Designing a nanobody against a Tn5 transposase dimerisation domain

The target is a bacterial protein containing a Tn5 transposase dimerisation domain, and the binder is a 116-residue nanobody.

Target sequence: MTLVSRTAPTTSALLFLNDFDWKILFAKFNPNKKIPKRPPTMKQITTWIAQLGGFLARKGDGEPGVTHIWRGLKKLADMIEGAQLIRNICG

Starting nanobody: EVKLVESGGGLVQPGGSLRLSCAASGSSFIFLMMGWYRQTPGKQRDLVADILIDGNTEYGDSVKGRFTISRDNTKNTVYLQMNSLKPEDTAVYYCYGMYGVRSRYWGQGTQVTVSS

Here is the predicted structure of the unmutated complex.
């Protein structure tokens, strides 16, 4: 797990993710695979979010920074809005 | 109802300055991130700048060094100081505030026109 402080803004935003959110992340990073029954770890979710934000996640890159995570959260918000539009259209 | 209200847009000559403001009303919370995007006709919205509640900032490449974002957390308000304006900065500027991935709010936009 990343930071554990509930007063840190990045930690607070990550606590609001629901099942729909992590499933979108899973599908993005694991195309053509079945959605697992159990959710990924928070470390894996945080890494995927940071990768949306430009974190390369190469060996030796260490932990993602706040900037990458917040860029990723903005992109995830866009993906959620798009997915919800498709759900509304298809009914 | 949360509303974001922009002010400070207008017409200015190249090289001039403008200061945009955006105040949140109707919110029981302070946004974790606030910022500005801009959109020119026929193009996608571009990041101008954003600022976290702790003061951490990010700028779009085309505005670095010319624009400065700041916020007043006691007023849930974000500001954009725009200096050395160029015709390429002409756009509708949209304020946004984000509390989570499903709690992102947009203002109506304010026109900035940079023309000689």
């Amino acid at each position: 797990m990343t930071l554990v402080s509930r007063t840190a803004p990045t930690t607070s935003a990550l606590l609001f993710l629901n099942d729909f959110d992590w499933k979108i992340l899973f599908a993005k990073f694991n195309p053509n695979k079945k959605i697992p029954k159990r959710p990924p770890t928070m470390k894996q979710i945080t890494t995927w979010i940071a990768q949306l934000g430009g974190f390369l996640a190469r060996k030796g890159d260490g932990e993602p920074g706040v900037t990458h995570i917040w860029r990723g959260l903005k992109k995830l918000a866009d993906m959620i809005e798009g997915a919800q539009l498709i759900r509304n259209i298809c009914g | 109802e949360v509303k974001l209200v922009e002010s400070g847009g207008g017409l200015v000559q190249p090289g001039g300055s403008l200061r945009l403001s955006c105040a949140a009303s109707g919110s029981s919370f302070i946004f974790l991130m606030m910022g500005w995007y801009r959109q020119t006709p026929g193009k996608q919205r571009d990041l101008v700048a954003d600022i976290l509640i702790d003061g951490n900032t990010e700028y779009g490449d085309s505005v670095k060094g010319r624009f400065t974002i700041s916020r007043d957390n006691t007023k849930n308000t974000v500001y954009l100081q725009m200096n050395s304006l160029k015709p390429e900065d002409t756009a509708v500027y949209y304020c946004y505030g984000m509390y989570g991935v499903r709690s992102r709010y947009w203002g109506q936009g304010t026109q900035v026109t940079v023309s000689s």

The site is mostly helical. The target's P9, A13, F16, W70, L73, A77 and I80 form a nonpolar surface, accompanied by basic R71 and K74 and acidic D21, D78 and E81. The nanobody meets it with CDR1 (L32, M33), CDR2 (D50 to E58) and CDR3 (Y96 to R104), numbered sequentially rather than by an antibody scheme.

Every structure here is computed, and each mutation's effect is inferred from the predicted interface, not measured. Variants are built on the baseline, the best design so far, and mutations always refer to the nanobody.

The first variant, M33D+Y99R+S103N+R104T, is predicted to be strongly destabilizing for binding, and no reliable complex emerges. In the baseline, M33 rests against the target's W70 and K74, Y99 lies on F16, and R104 forms salt bridges with D78 and E81. Putting charges on nonpolar surface while removing a matched charge could explain the loss, though no mutation is isolated.

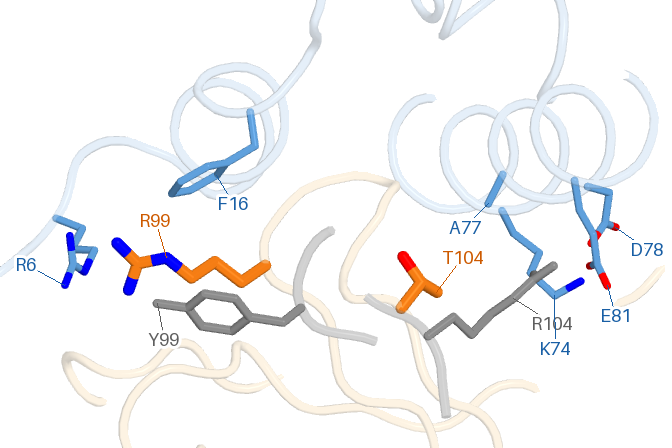
R104T and Y99R near the target's F16, D78 and E81, with old side chains gray, new ones orange and target residues blue. Each close-up shows one of several predicted models, with close polar atoms joined by dashes; the description keeps to bonds found in a majority of the models.

With L32M+L52N+D54H+R102N, predicted binding deteriorates, and the nanobody's placement is again uncertain. L32 and L52 normally sit against the target's W70, while R102 pairs with D21 and hydrogen bonds to the backbone of F16. Asparagine offers neither leucine's nonpolar bulk nor arginine's reach and charge, so either swap may contribute.

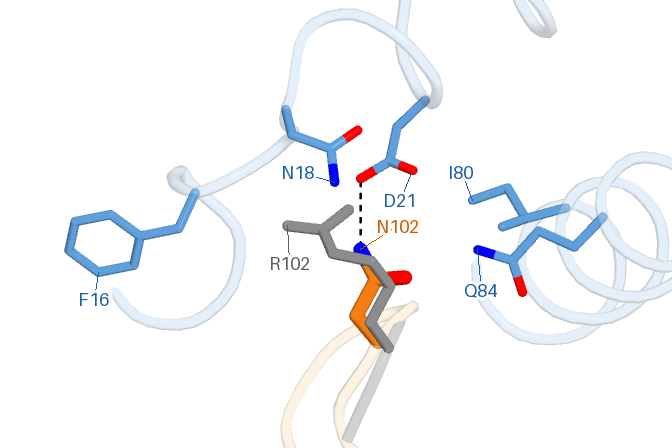
R102N beside the target's F16, N18 and D21.

The nanobody carrying D54N is predicted to bind more tightly. In CDR2, D54 only grazes the target's P9, whereas N54 settles against it. L32 also reaches the target's S5, although M33 loses K74. A neutral amide probably pays less than a carboxylate for giving up water beside a proline ring. This variant becomes the baseline.

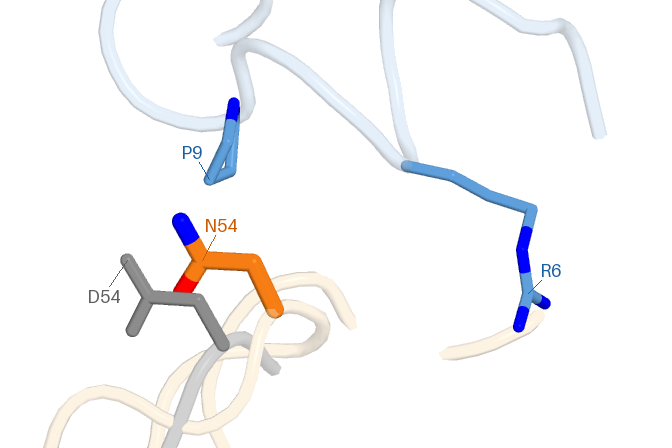
D54N beside the target's R6 and P9.

I53S is expected to leave the nanobody binding far less tightly. I53 covers the target's M1, R6 and P9, but serine hardly reaches P9. Nearby, N54 loses P9 and L32 loses S5 and A13, and renewed K74 contacts from M33 and E58 do not compensate. In this baseline, isoleucine seems to steady its neighbours.

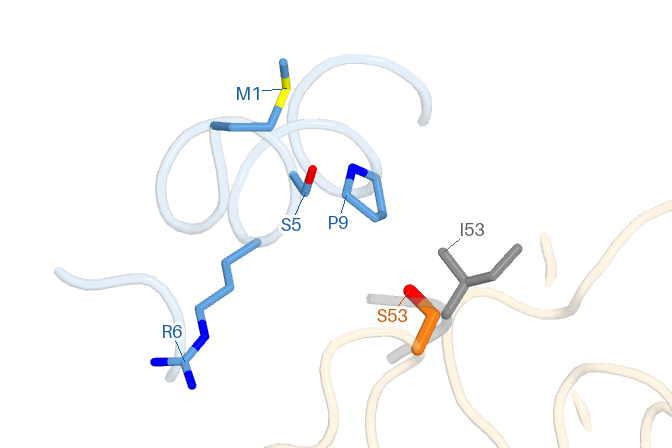
I53S near the target's M1, S5, R6 and P9.

With D50N+N54Y+V101I+R104I, the modelled binding is much worse, and no trustworthy arrangement is found. The variant removes the charges that pair D50 with the target's K74 and R104 with D78 and E81. It also adds bulk beside P9 and at V101, which already fits among L17, L73, L76, A77 and I80. Lost charge pairing and crowding are both plausible causes.

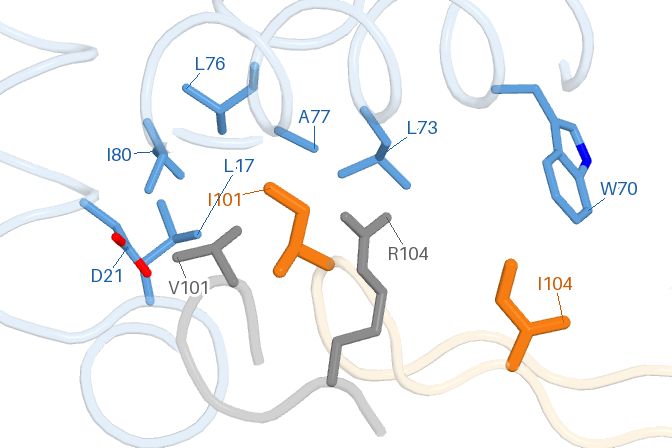
V101I and R104I with the target's L17, D21, L73, A77 and I80.

L32I is computed to be destabilizing for binding. Leucine touches the target's S5, A13 and W70; isoleucine keeps W70 but trades the others for P9, which N54 loses. New contacts from R102 to N18 and R104 to A77 do not offset this. Branching closer to the backbone may suit this surface less well.

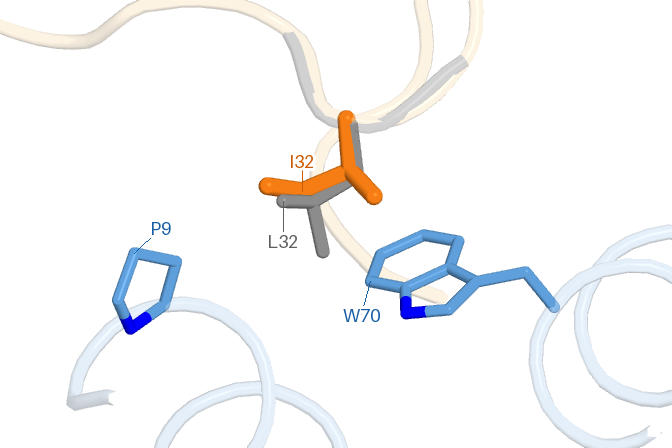
L32I beside the target's P9 and W70, with the old binder laid onto the new pose.

With M98Y, predicted binding improves over the baseline. This CDR3 methionine touches the target's W70, L73 and K74, while tyrosine keeps only W70. V101 also loses L73, but R104 draws against A77 and D78. A rigid aromatic ring may be a better partner for tryptophan than a flexible chain, even if it touches less of the site. Y98 is carried forward.

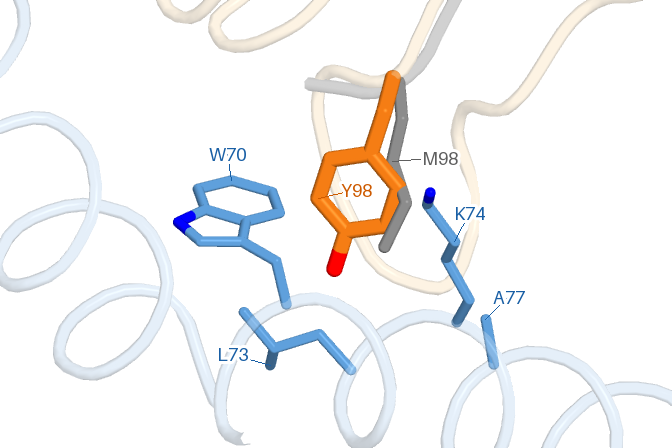
M98Y among the target's W70, L73, K74 and A77.

The sequence containing M33L+N54S+V101P+S103N is predicted to bind more tightly. L33 keeps the target's W70 but not K74, and S54 stays against P9. P101 holds A77 and I80 while giving up L17 and L76, and position 103 still makes no lasting contact. Elsewhere, L32 gains S12 and R104 hydrogen bonds to the backbone of A77. Proline may stiffen CDR3 in a useful shape, but the credit belongs to the set, which becomes the baseline.

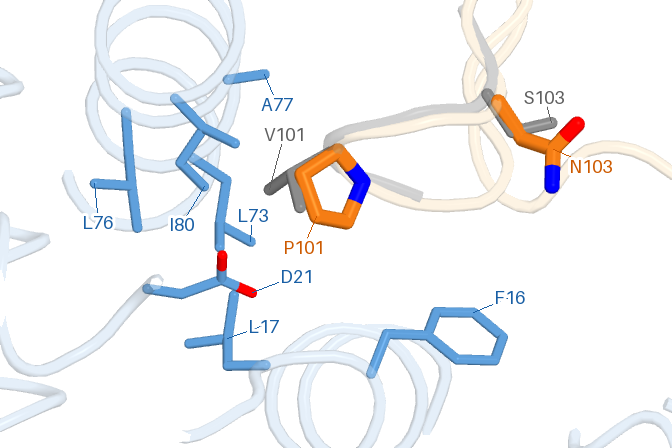
V101P and S103N near the target's F16, L17, A77 and I80.

L33I+Y98I+Y99F+R102I is expected to leave binding far weaker, with no dependable docking. L33 and Y98 both lie against the target's W70, so that contact is reshaped from CDR1 and CDR3 at once. Y99F keeps a ring for F16, but isoleucine cannot replace the salt bridge from R102 to D21 or its hydrogen bond to F16's backbone. The causes cannot be separated.

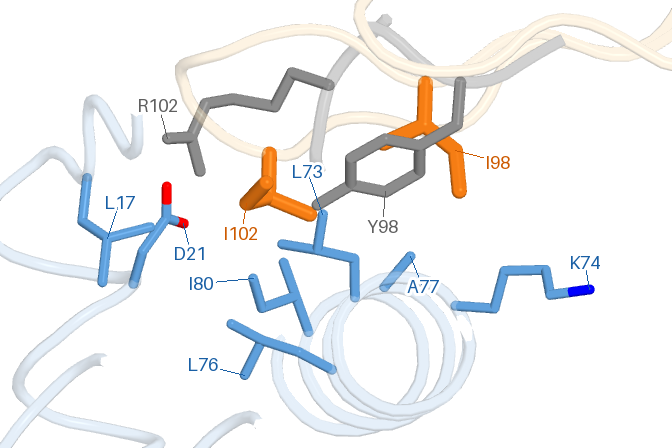
R102I and Y98I near the target's L17, D21, L73 and K74.

With L32Y+G100W+R102Y+R104H, the nanobody binds far worse in the prediction, and its position is unresolved. L32 already nestles among the target's P9, S12, A13, F16 and W70, and G100 skims F16, so large rings may not fit. The variant also removes the arginines serving D21, D78 and E81.

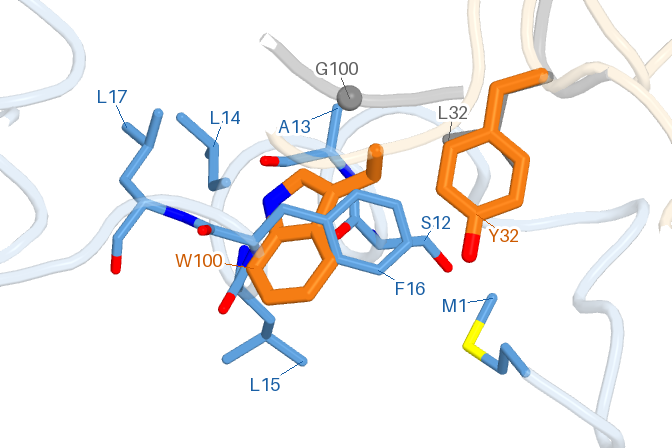
L32Y and G100W near the target's S12, A13 and F16, with the variant laid onto the earlier design's pose.

S54D is predicted to be strongly destabilizing, leaving no convincing complex. It replaces the serine against the target's P9 with the original aspartate. Together with D54N, this suggests that negative charge is unwelcome here, even with the target's R6 nearby.

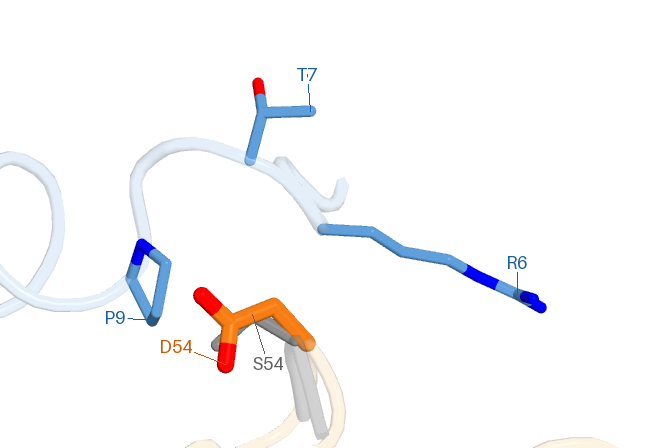
S54D near the target's R6, T7 and P9, with the variant laid onto the earlier design's pose.

With S54D+Y98M+Y99G+P101V, computed binding deteriorates sharply and the nanobody shifts. M98 regains the target's L73 and K74, and V101 regains L17 and L76. However, D54 leaves P9 and only brushes V66, G99 loses F16, and L32 loses S12, A13 and F16. The restored contacts seem a poor trade for that helix, though S54D is already costly alone.

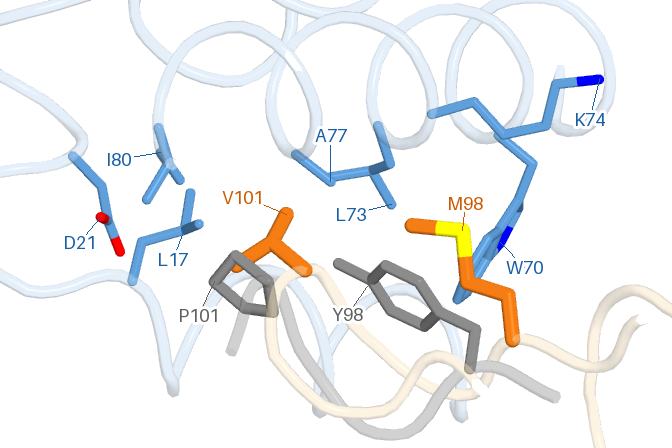
P101V and Y98M near the target's L17, W70, L73, K74 and I80.

The nanobody carrying L52F is predicted to bind far more loosely. Leucine spans the target's P9 and W70; phenylalanine keeps W70 but meets V66 instead of P9. I53 loses R6, and distant R104 loses its hydrogen bond to A77. The larger ring may nudge the whole nanobody out of position.

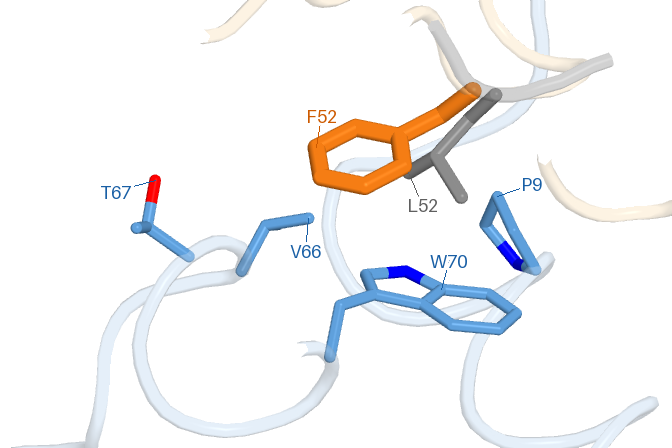
L52F among the target's P9, V66, T67 and W70.

P101G is expected to leave binding much weaker, and no clear binding mode remains. Proline rests against the target's A77 and I80, as valine did earlier. Glycine has no side chain to offer that nonpolar patch and probably loosens the loop as well.

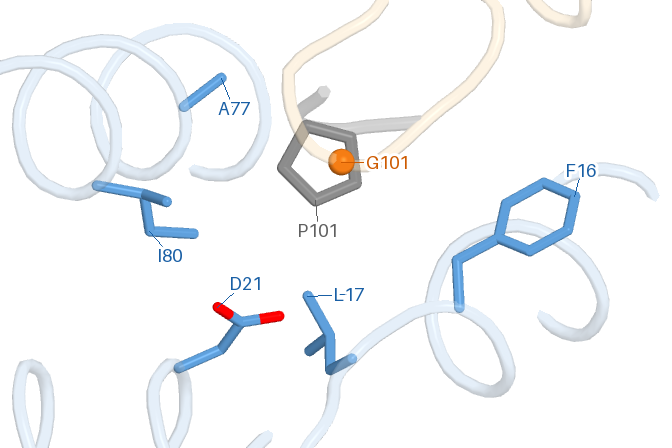
P101G near the target's L17, A77 and I80, with the variant laid onto the earlier design's pose.

With I53S, now on the updated baseline, predicted binding is about the same. Isoleucine lies against the target's R6 and P9, which serine only brushes, but this time the neighbouring contacts survive. The intervening mutations may have made the interface less dependent on I53. The baseline keeps isoleucine.

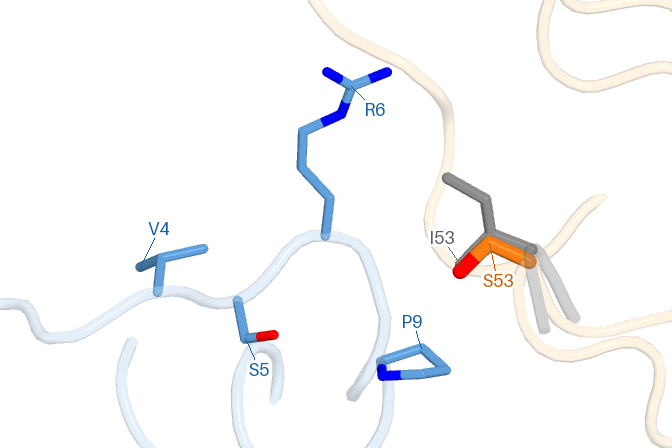
I53S near the target's S5, R6 and P9.

L33I is computed to be strongly destabilizing for binding. Isoleucine keeps the target's W70 and adds K74, but framework Y37 loses its hydrogen bond to that lysine, L32 loses S12, and S54 loses P9. Methionine also touched K74 in earlier baselines, so the likelier problem is isoleucine's branching near the backbone.

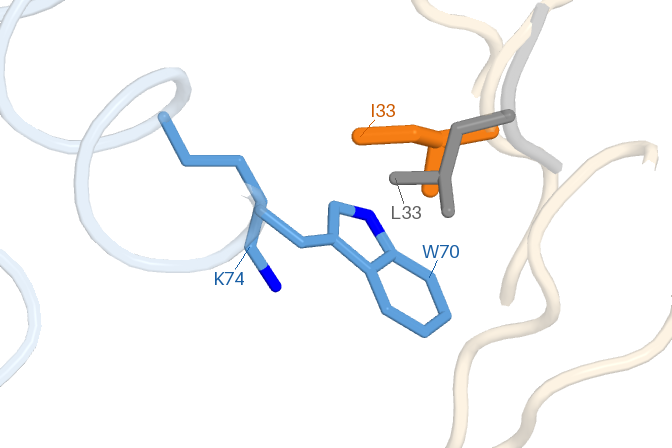
L33I beside the target's W70 and K74.

With G100Y, predicted binding falls far below the baseline, and the nanobody finds no settled position. Glycine makes only glancing contact with the target's F16. There may be no room for a ring, or CDR3 may need a backbone shape that glycine adopts most easily.

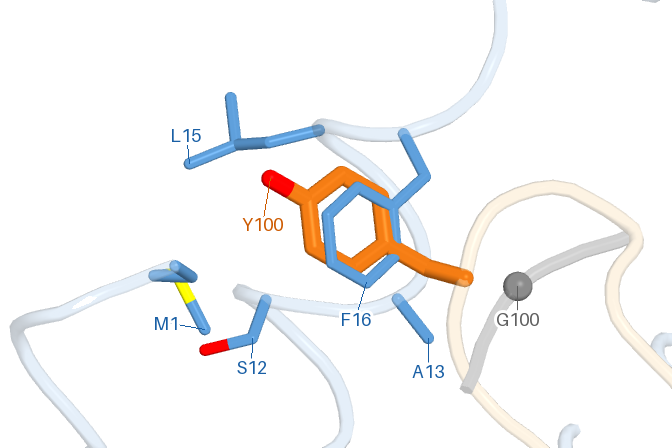
G100Y near the target's S12, A13 and F16, with the variant laid onto the earlier design's pose.

The sequence containing D50H is predicted to bind far more loosely, without a credible complex. D50 forms a salt bridge with the target's K74. Histidine is bulkier and lacks the negative charge, so it probably leaves that lysine poorly matched.

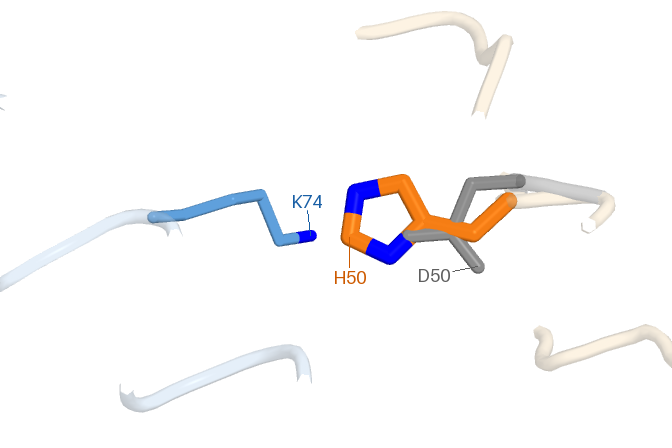
D50H beside the target's K74, with the variant laid onto the earlier design's pose.

The best design overall differs from the start by M33L+D54S+M98Y+V101P+S103N. It is predicted to bind far better than the starting nanobody, with a confidently modelled interface.

Final nanobody: EVKLVESGGGLVQPGGSLRLSCAASGSSFIFLLMGWYRQTPGKQRDLVADILISGNTEYGDSVKGRFTISRDNTKNTVYLQMNSLKPEDTAVYYCYGYYGPRNRYWGQGTQVTVSS

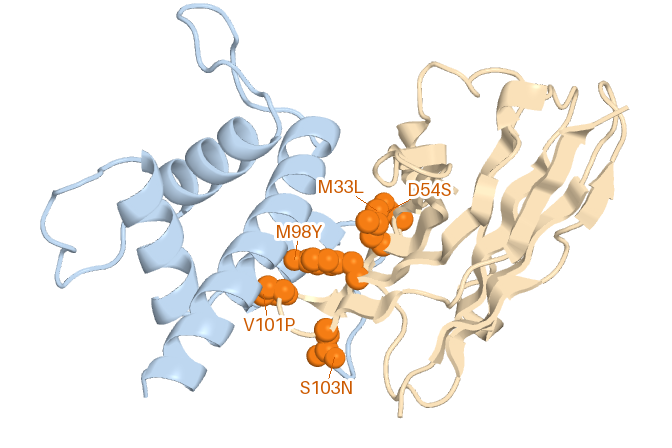
The final complex, with the target pale blue, the binder pale orange and side chains that differ from the start as orange spheres.

The predictions favor a closely fitted nonpolar core around the target's W70 and P9: leucines at nanobody positions 32, 33 and 52, tyrosine at 98, and a small neutral residue at 54. Position 53 is more forgiving, depending on its surroundings. In CDR3, they favor glycine at 100 and a compact nonpolar residue such as proline at 101, facing the target's A77 and I80.

Around that core, the favored design pairs D50 with the target's K74, R102 with D21, and R104 with D78 and E81, while Y99 covers F16. The evidence is clearest for D50, since the others change only alongside further mutations. E58 pairs with the target's R71 but is untested.

The predictions argue against isoleucine at 32 or 33, rings at 52 or 100, aspartate at 54, glycine at 101 and histidine at 50. On this surface, they appear to reward shape and matched charge more than added bulk.